# Reading an antibody interface with Immunity protein 35

The target, Immunity protein 35 from Duganella sp. CF458 (possibly one domain of it): MLIDGHIEEFEAGWVYYYQSARFLETGDFRDCLVGNAPLFVPRNGAPATFISYHRPAVESMEAFSFCGDANEKANPEVEISGGQPDSLKIPAIQCIRTYSGIGLAAAKEAIDKCLSGEVVRVPTQSVEIARELVSALRQLSFVTMVTYG

The starting antibody Fv: VH: DVQLQESGPSLVKPSQTLSLTCSVTGDSITHKYLSWIRKFPGNRLEYMGYVIIPVIKNYNPSLKSRISITRDTSKNQYYLDLNSVTTEDTATYYCANPNFKYWGQGTLVTVSA VL: DIVLTQSPATLSVTPGNSVSLSCRASQSISTSLHWYQQKSHESPRLLIKAASILASGIPSRFSGSGSGTDFTLSINSVETEDFGMYFCQQYDGNPWTFGGGTKLEIK

The site comprises a loop from P85 to L88, helical residues from K89 to Y99 and from E132 to L140, and the loop residue S141. Antibody positions carry H: (heavy) or L: (light) and are numbered sequentially along each chain; unprefixed residues belong to the target.

All structures and outcomes here are computed, not measured. Each trial is compared with the template, the best design up to that point.

## Trial 1: Y to K at position H:33, D to T at position L:92

Is this variant predicted to be the better binder?

Prediction: No, far worse. H:Y33 rests against P91 and L140, while L:D92 only grazes I90. The variant has no reliable pose. A charge may suit that nonpolar patch poorly, but the two changes cannot be separated.

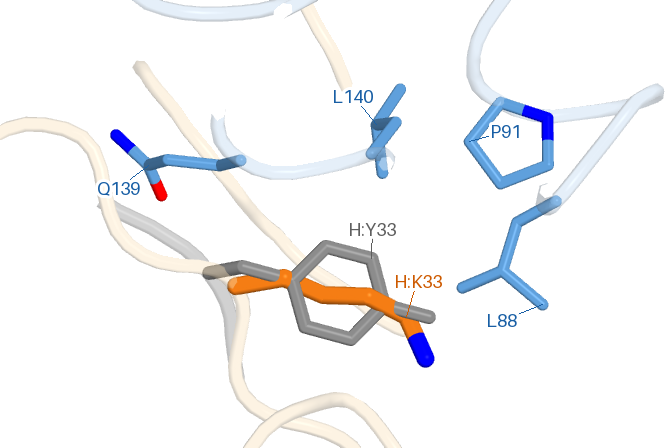
Y to K at H:33, overlaid on the template's pose, with the old side chain gray, the new one orange and target residues L88, P91, Q139 and L140 blue. Each close-up shows one of several predicted models, with close polar atoms joined by dashes; the text follows the consensus of the predictions, so the two can differ.

## Trial 2: A to I at position L:50

Is binding tighter, looser or the same?

Prediction: Much looser. L:A50, in CDR-L2, sits against P85, and with isoleucine no convincing complex emerges. There is probably too little room for a branched side chain.

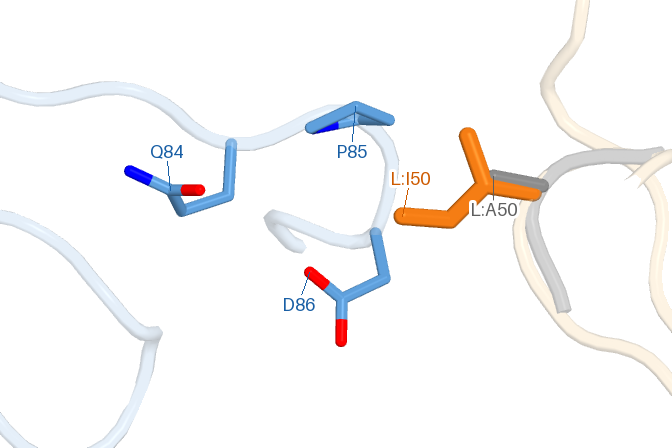
A to I at L:50, overlaid on the template's pose near Q84, P85 and D86.

## Trial 3: Y to W at position H:50, D to N at position L:92

What is the net effect on binding?

Prediction: A large loss. H:Y50, in CDR-H2, lies on P91 and hydrogen-bonds to Q94. Tryptophan is bulkier and lacks the hydroxyl, and the pose becomes uncertain. Removing the charge at L:92 may also contribute.

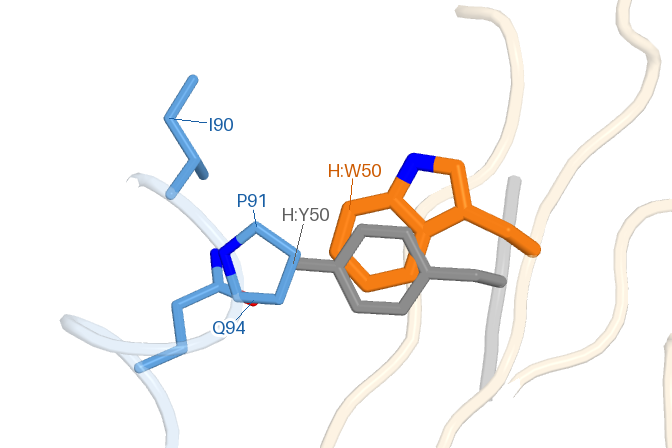
Y to W at H:50, beside I90, P91 and Q94.

## Trial 4: Y to R at position H:50

Does arginine make the better binder?

Prediction: No, a far worse one. This change alone leaves no dependable pose. Arginine can donate hydrogen bonds, but apparently cannot replace a ring that covers P91 while reaching Q94.

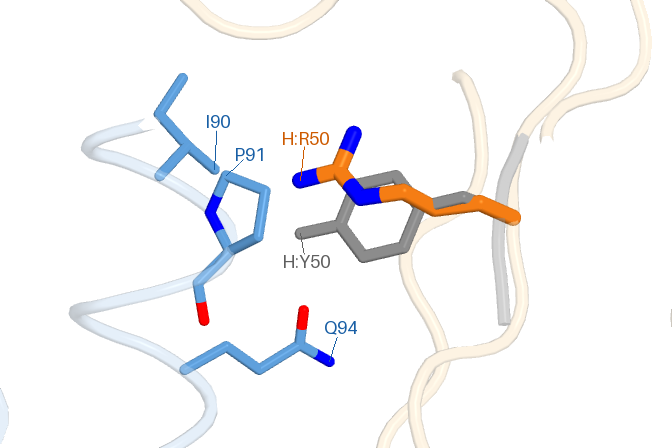
Y to R at H:50, overlaid on the template's pose near I90, P91 and Q94.

## Trial 5: I to F at position H:52, N to K at position H:99

What is the verdict: tighter, looser or the same?

Prediction: Tighter. H:I52 touches L140, whereas the broader H:F52 also reaches C95, A136 and Q139, bridging both helices. In CDR-H3, H:N99 has no lasting contact, but H:K99 lies against the acidic D86 and hydrogen-bonds to S141.

Elsewhere, H:H31 meets Q139, H:I53 meets Y99 and L:W96 meets I90. Either change could be helping, and both enter the template.

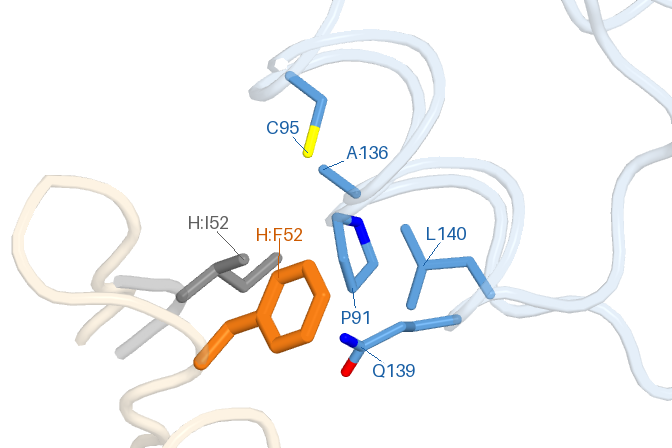
I to F at H:52, among P91, C95, A136, Q139 and L140.

## Trial 6: G to S at position L:93

How does binding change overall?

Prediction: A net loss. Both residues merely brush I90, but the contacts of H:H31 with Q139 and L:W96 with I90 disappear. Glycine may permit a CDR-L3 shape that serine disfavors.

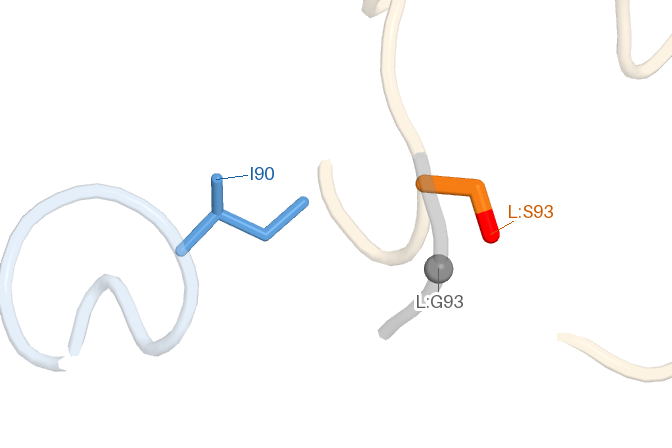
G to S at L:93, next to I90.

## Trial 7: K to A at position H:99

Is the alanine variant expected to bind better?

Prediction: No, worse. Alanine gives up the contacts with D86 and S141, and a new one between H:K32 and Q139 does not compensate. Lysine's reach and charge seem to matter here.

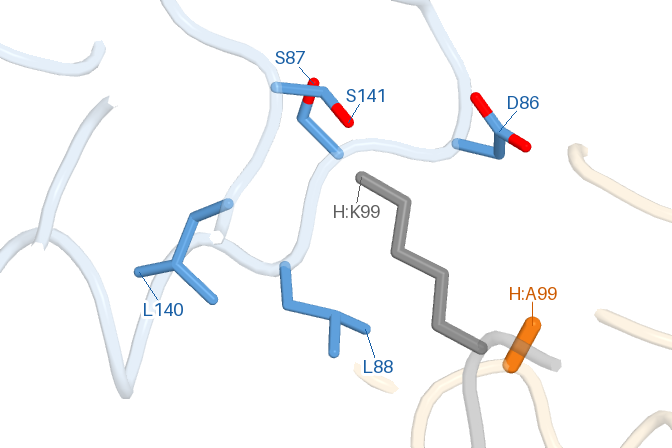
K to A at H:99, with D86, S87, L88, L140 and S141.

## Trial 8: G to S at position L:93, W to F at position L:96

Does this pair tighten binding, loosen it or leave it alone?

Prediction: It loosens it greatly. L:W96 covers L88, I90 and P91, while the smaller L:F96 only skims I90, as does L:S93. H:K32 gains Q139, but H:H31 loses it, H:K57 loses its backbone bond to Q94, and L:Y91 leaves D86. Serine alone costs less, suggesting that the large indole ring is important.

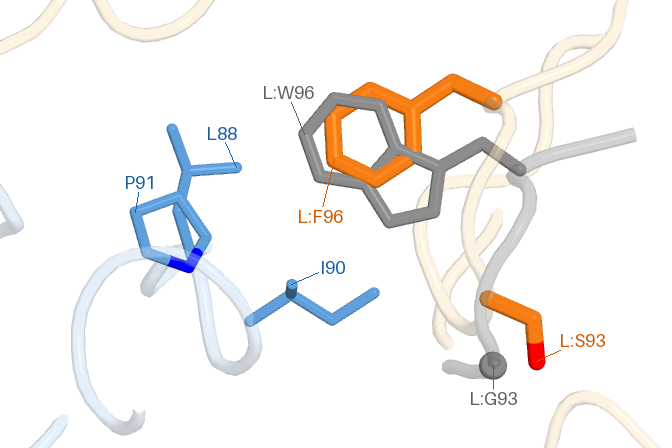
W to F at L:96 and G to S at L:93, near L88, I90 and P91.

## Trial 9: F to V at position H:52, N to R at position L:94

What is the net result for binding?

Prediction: A large loss, with no trustworthy pose. Valine is probably too short to span C95, A136, Q139 and L140 as H:F52 does. However, arginine also adds bulk and charge where L:N94 grazes I90.

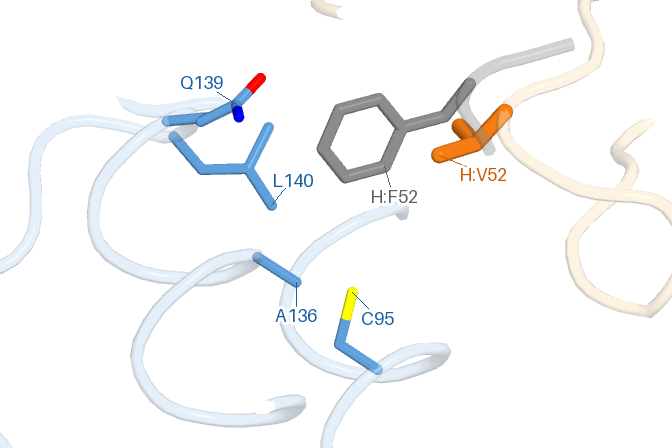
F to V at H:52, overlaid on the template's pose near C95, A136, Q139 and L140.

## Trial 10: Y to Q at position H:50, K to A at position L:49

Is this combination the better binder?

Prediction: No, far worse, and its placement is unresolved. Glutamine offers no ring for P91, and alanine removes the salt bridge from the framework residue L:K49 to D86. Either could be responsible.

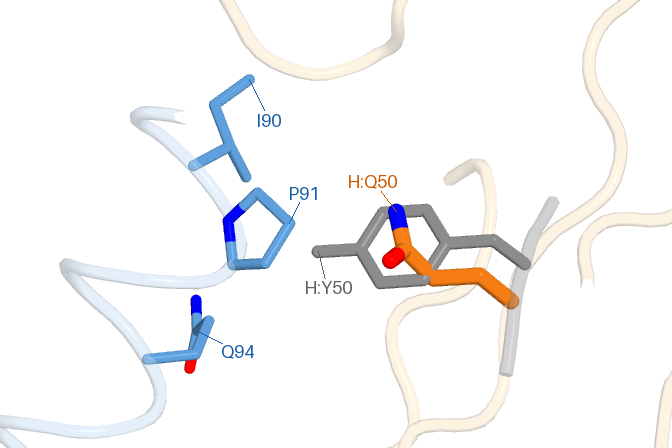
Y to Q at H:50, with I90, P91 and Q94.

## Trial 11: Y to R at position H:50, I to V at position H:53

Should we expect tighter, looser or unchanged binding?

Prediction: Much looser, again without a settled pose. Arginine removes the ring on P91 and is similarly damaging alone in trial 4, so little can be learned about shortening H:I53, which touches Y99.

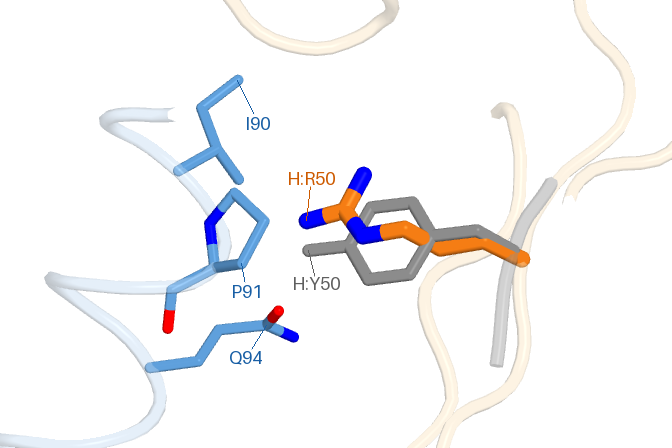
Y to R at H:50, overlaid on the template's pose beside I90, P91 and Q94.

## Trial 12: Y to F at position H:33

What does removing this hydroxyl do to binding overall?

Prediction: A net gain. In the template, H:Y33 in CDR-H1 contacts L88 and L140; H:F33 contacts P91 and L140. A wholly nonpolar ring may suit this patch better. The contacts alone do not explain the gain, since H:H31 stops packing on Q139 and L:W96 on I90. H:F33 is carried forward.

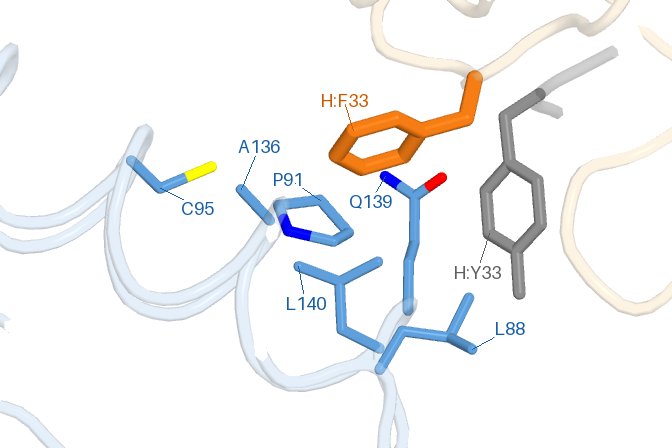
Y to F at H:33, among L88, P91, C95, A136, Q139 and L140.

## Trial 13: K to H at position H:32, I to R at position H:56

Does this variant bind better than the template?

Prediction: No, far worse. H:K32 hardly reaches Q139, while H:I56 lies against Q94 and C95. No credible pose remains. A long, positive side chain may fit badly against that helix, though histidine could share the blame.

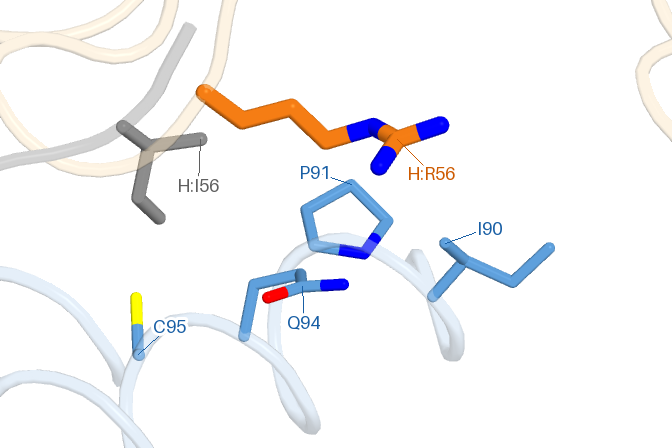
I to R at H:56, near I90, P91, Q94 and C95.

## Trial 14: K to T at position H:57, K to D at position H:101

Is the verdict tighter, looser or the same?

Prediction: About the same. Neither lysine holds a stable contact in the template. H:T57 makes a backbone hydrogen bond to Q94, while H:D101 stays unengaged. These side chains seem peripheral, and the template is unchanged.

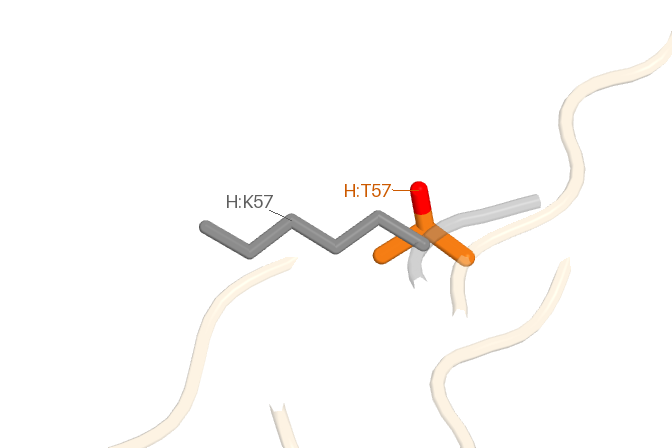
K to T at H:57, with no target residue close enough to be drawn.

## Trial 15: H to K at position H:31, P to I at position H:98

What is the combined effect on binding?

Prediction: A net gain. H:K31 keeps histidine's backbone hydrogen bond to Q139 and adds packing and a salt bridge with E132. H:P98 scarcely touches L88, whereas H:I98 nestles against L88, P91 and L140.

H:F33 also gains A136, H:Y50 packs against Q94, and H:K99 bonds to the D86 backbone. Charge pairing and fuller nonpolar packing are both plausible causes, and both changes join the template.

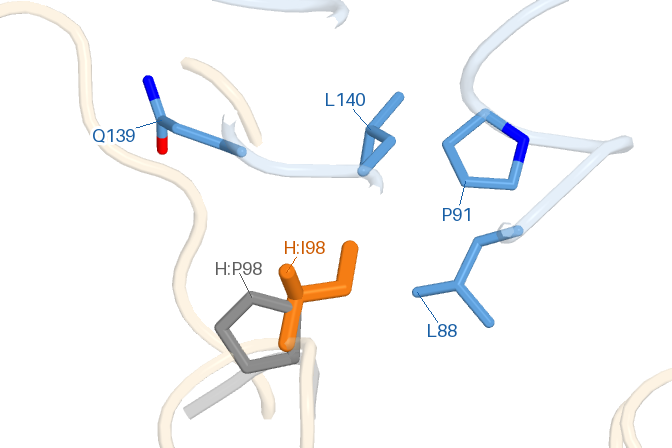
P to I at H:98, among L88, P91, Q139 and L140.

## Trial 16: F to R at position H:33, Y to D at position L:91

Is this pair predicted to improve binding?

Prediction: No, it is far worse, with no clear pose. H:F33 contacts P91, A136, Q139 and L140. L:Y91 rests on D86 and L88 and hydrogen-bonds to the P85 backbone. Both rings give way to charges, and aspartate may repel D86, but neither effect is isolated.

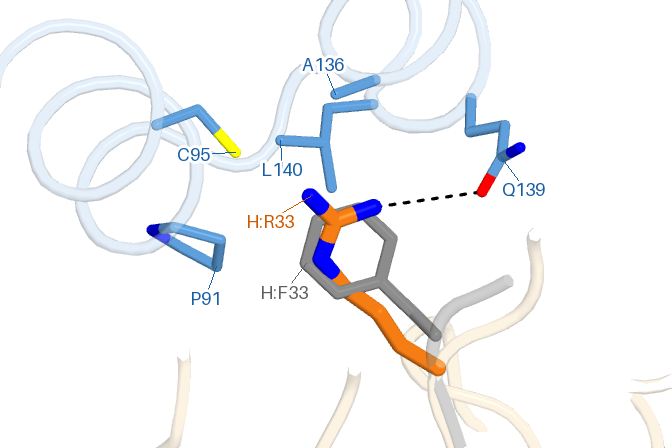
F to R at H:33, with P91, C95, A136, Q139 and L140.

## Trial 17: K to R at position H:31, I to D at position H:56

Does binding come out tighter, looser or the same?

Prediction: About the same. H:R31 retains the E132 salt bridge and the backbone bond to Q139, with less packing. H:D56 keeps Q94 but loses C95, which H:F33 and H:F52 pick up. H:Y50 lets go of Q94, and H:I98 of P91. These shifts may offset one another, and the template stays.

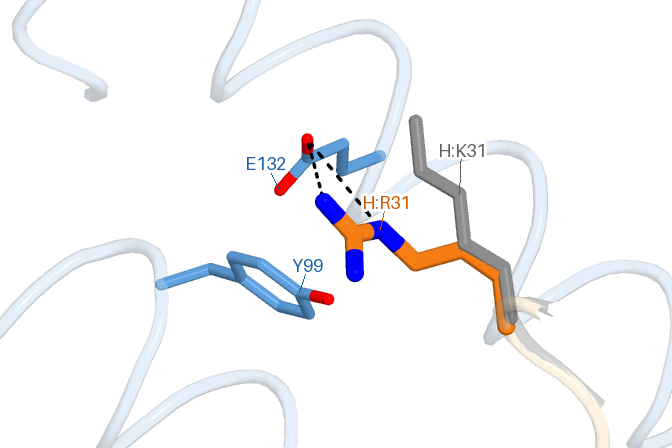
K to R at H:31, near Y99 and E132.

## What the predictions favor

The best design overall comes from trial 15. It carries H:K31, H:F33, H:F52, H:I98 and H:K99, has a confidently modelled interface, and is predicted to bind far better than the start.

Its sequence: VH: DVQLQESGPSLVKPSQTLSLTCSVTGDSITKKFLSWIRKFPGNRLEYMGYVFIPVIKNYNPSLKSRISITRDTSKNQYYLDLNSVTTEDTATYYCANIKFKYWGQGTLVTVSA VL: DIVLTQSPATLSVTPGNSVSLSCRASQSISTSLHWYQQKSHESPRLLIKAASILASGIPSRFSGSGSGTDFTLSINSVETEDFGMYFCQQYDGNPWTFGGGTKLEIK

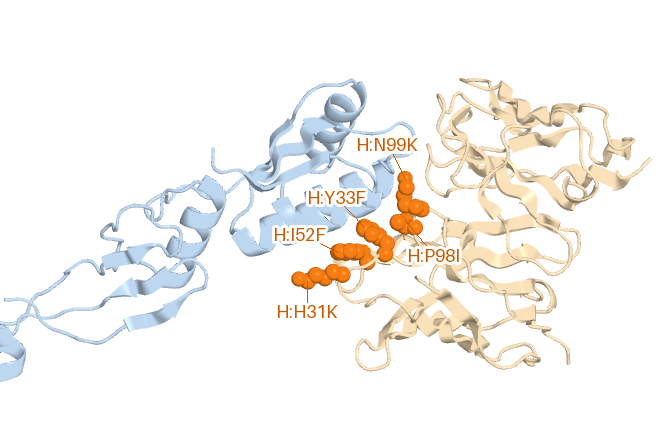
The whole final complex, with the target pale blue, the binder pale orange and side chains that differ from the start as orange spheres.

The predictions favor a nonpolar center. H:F33, H:I98 and L:W96 together cover L88, P91 and L140, while H:F52 reaches Y99 and A136. Tyrosine at H:50 supplies both a ring for P91 and a hydrogen bond to Q94.

Around this center, they favor complementary charges: lysine at H:99 and L:49 for D86, lysine or arginine at H:31 for E132, and aspartate at L:92, which pairs with K89 in the final model. By the P85 loop, they favor a small L:A50 and retain the hydrogen-bonding ring of L:Y91.

They argue against replacing H:Y50, enlarging L:A50, shortening H:K99 or L:W96, and substituting serine for L:G93. Charges at H:33 and arginine at H:56 also look risky, although those appear only in paired changes.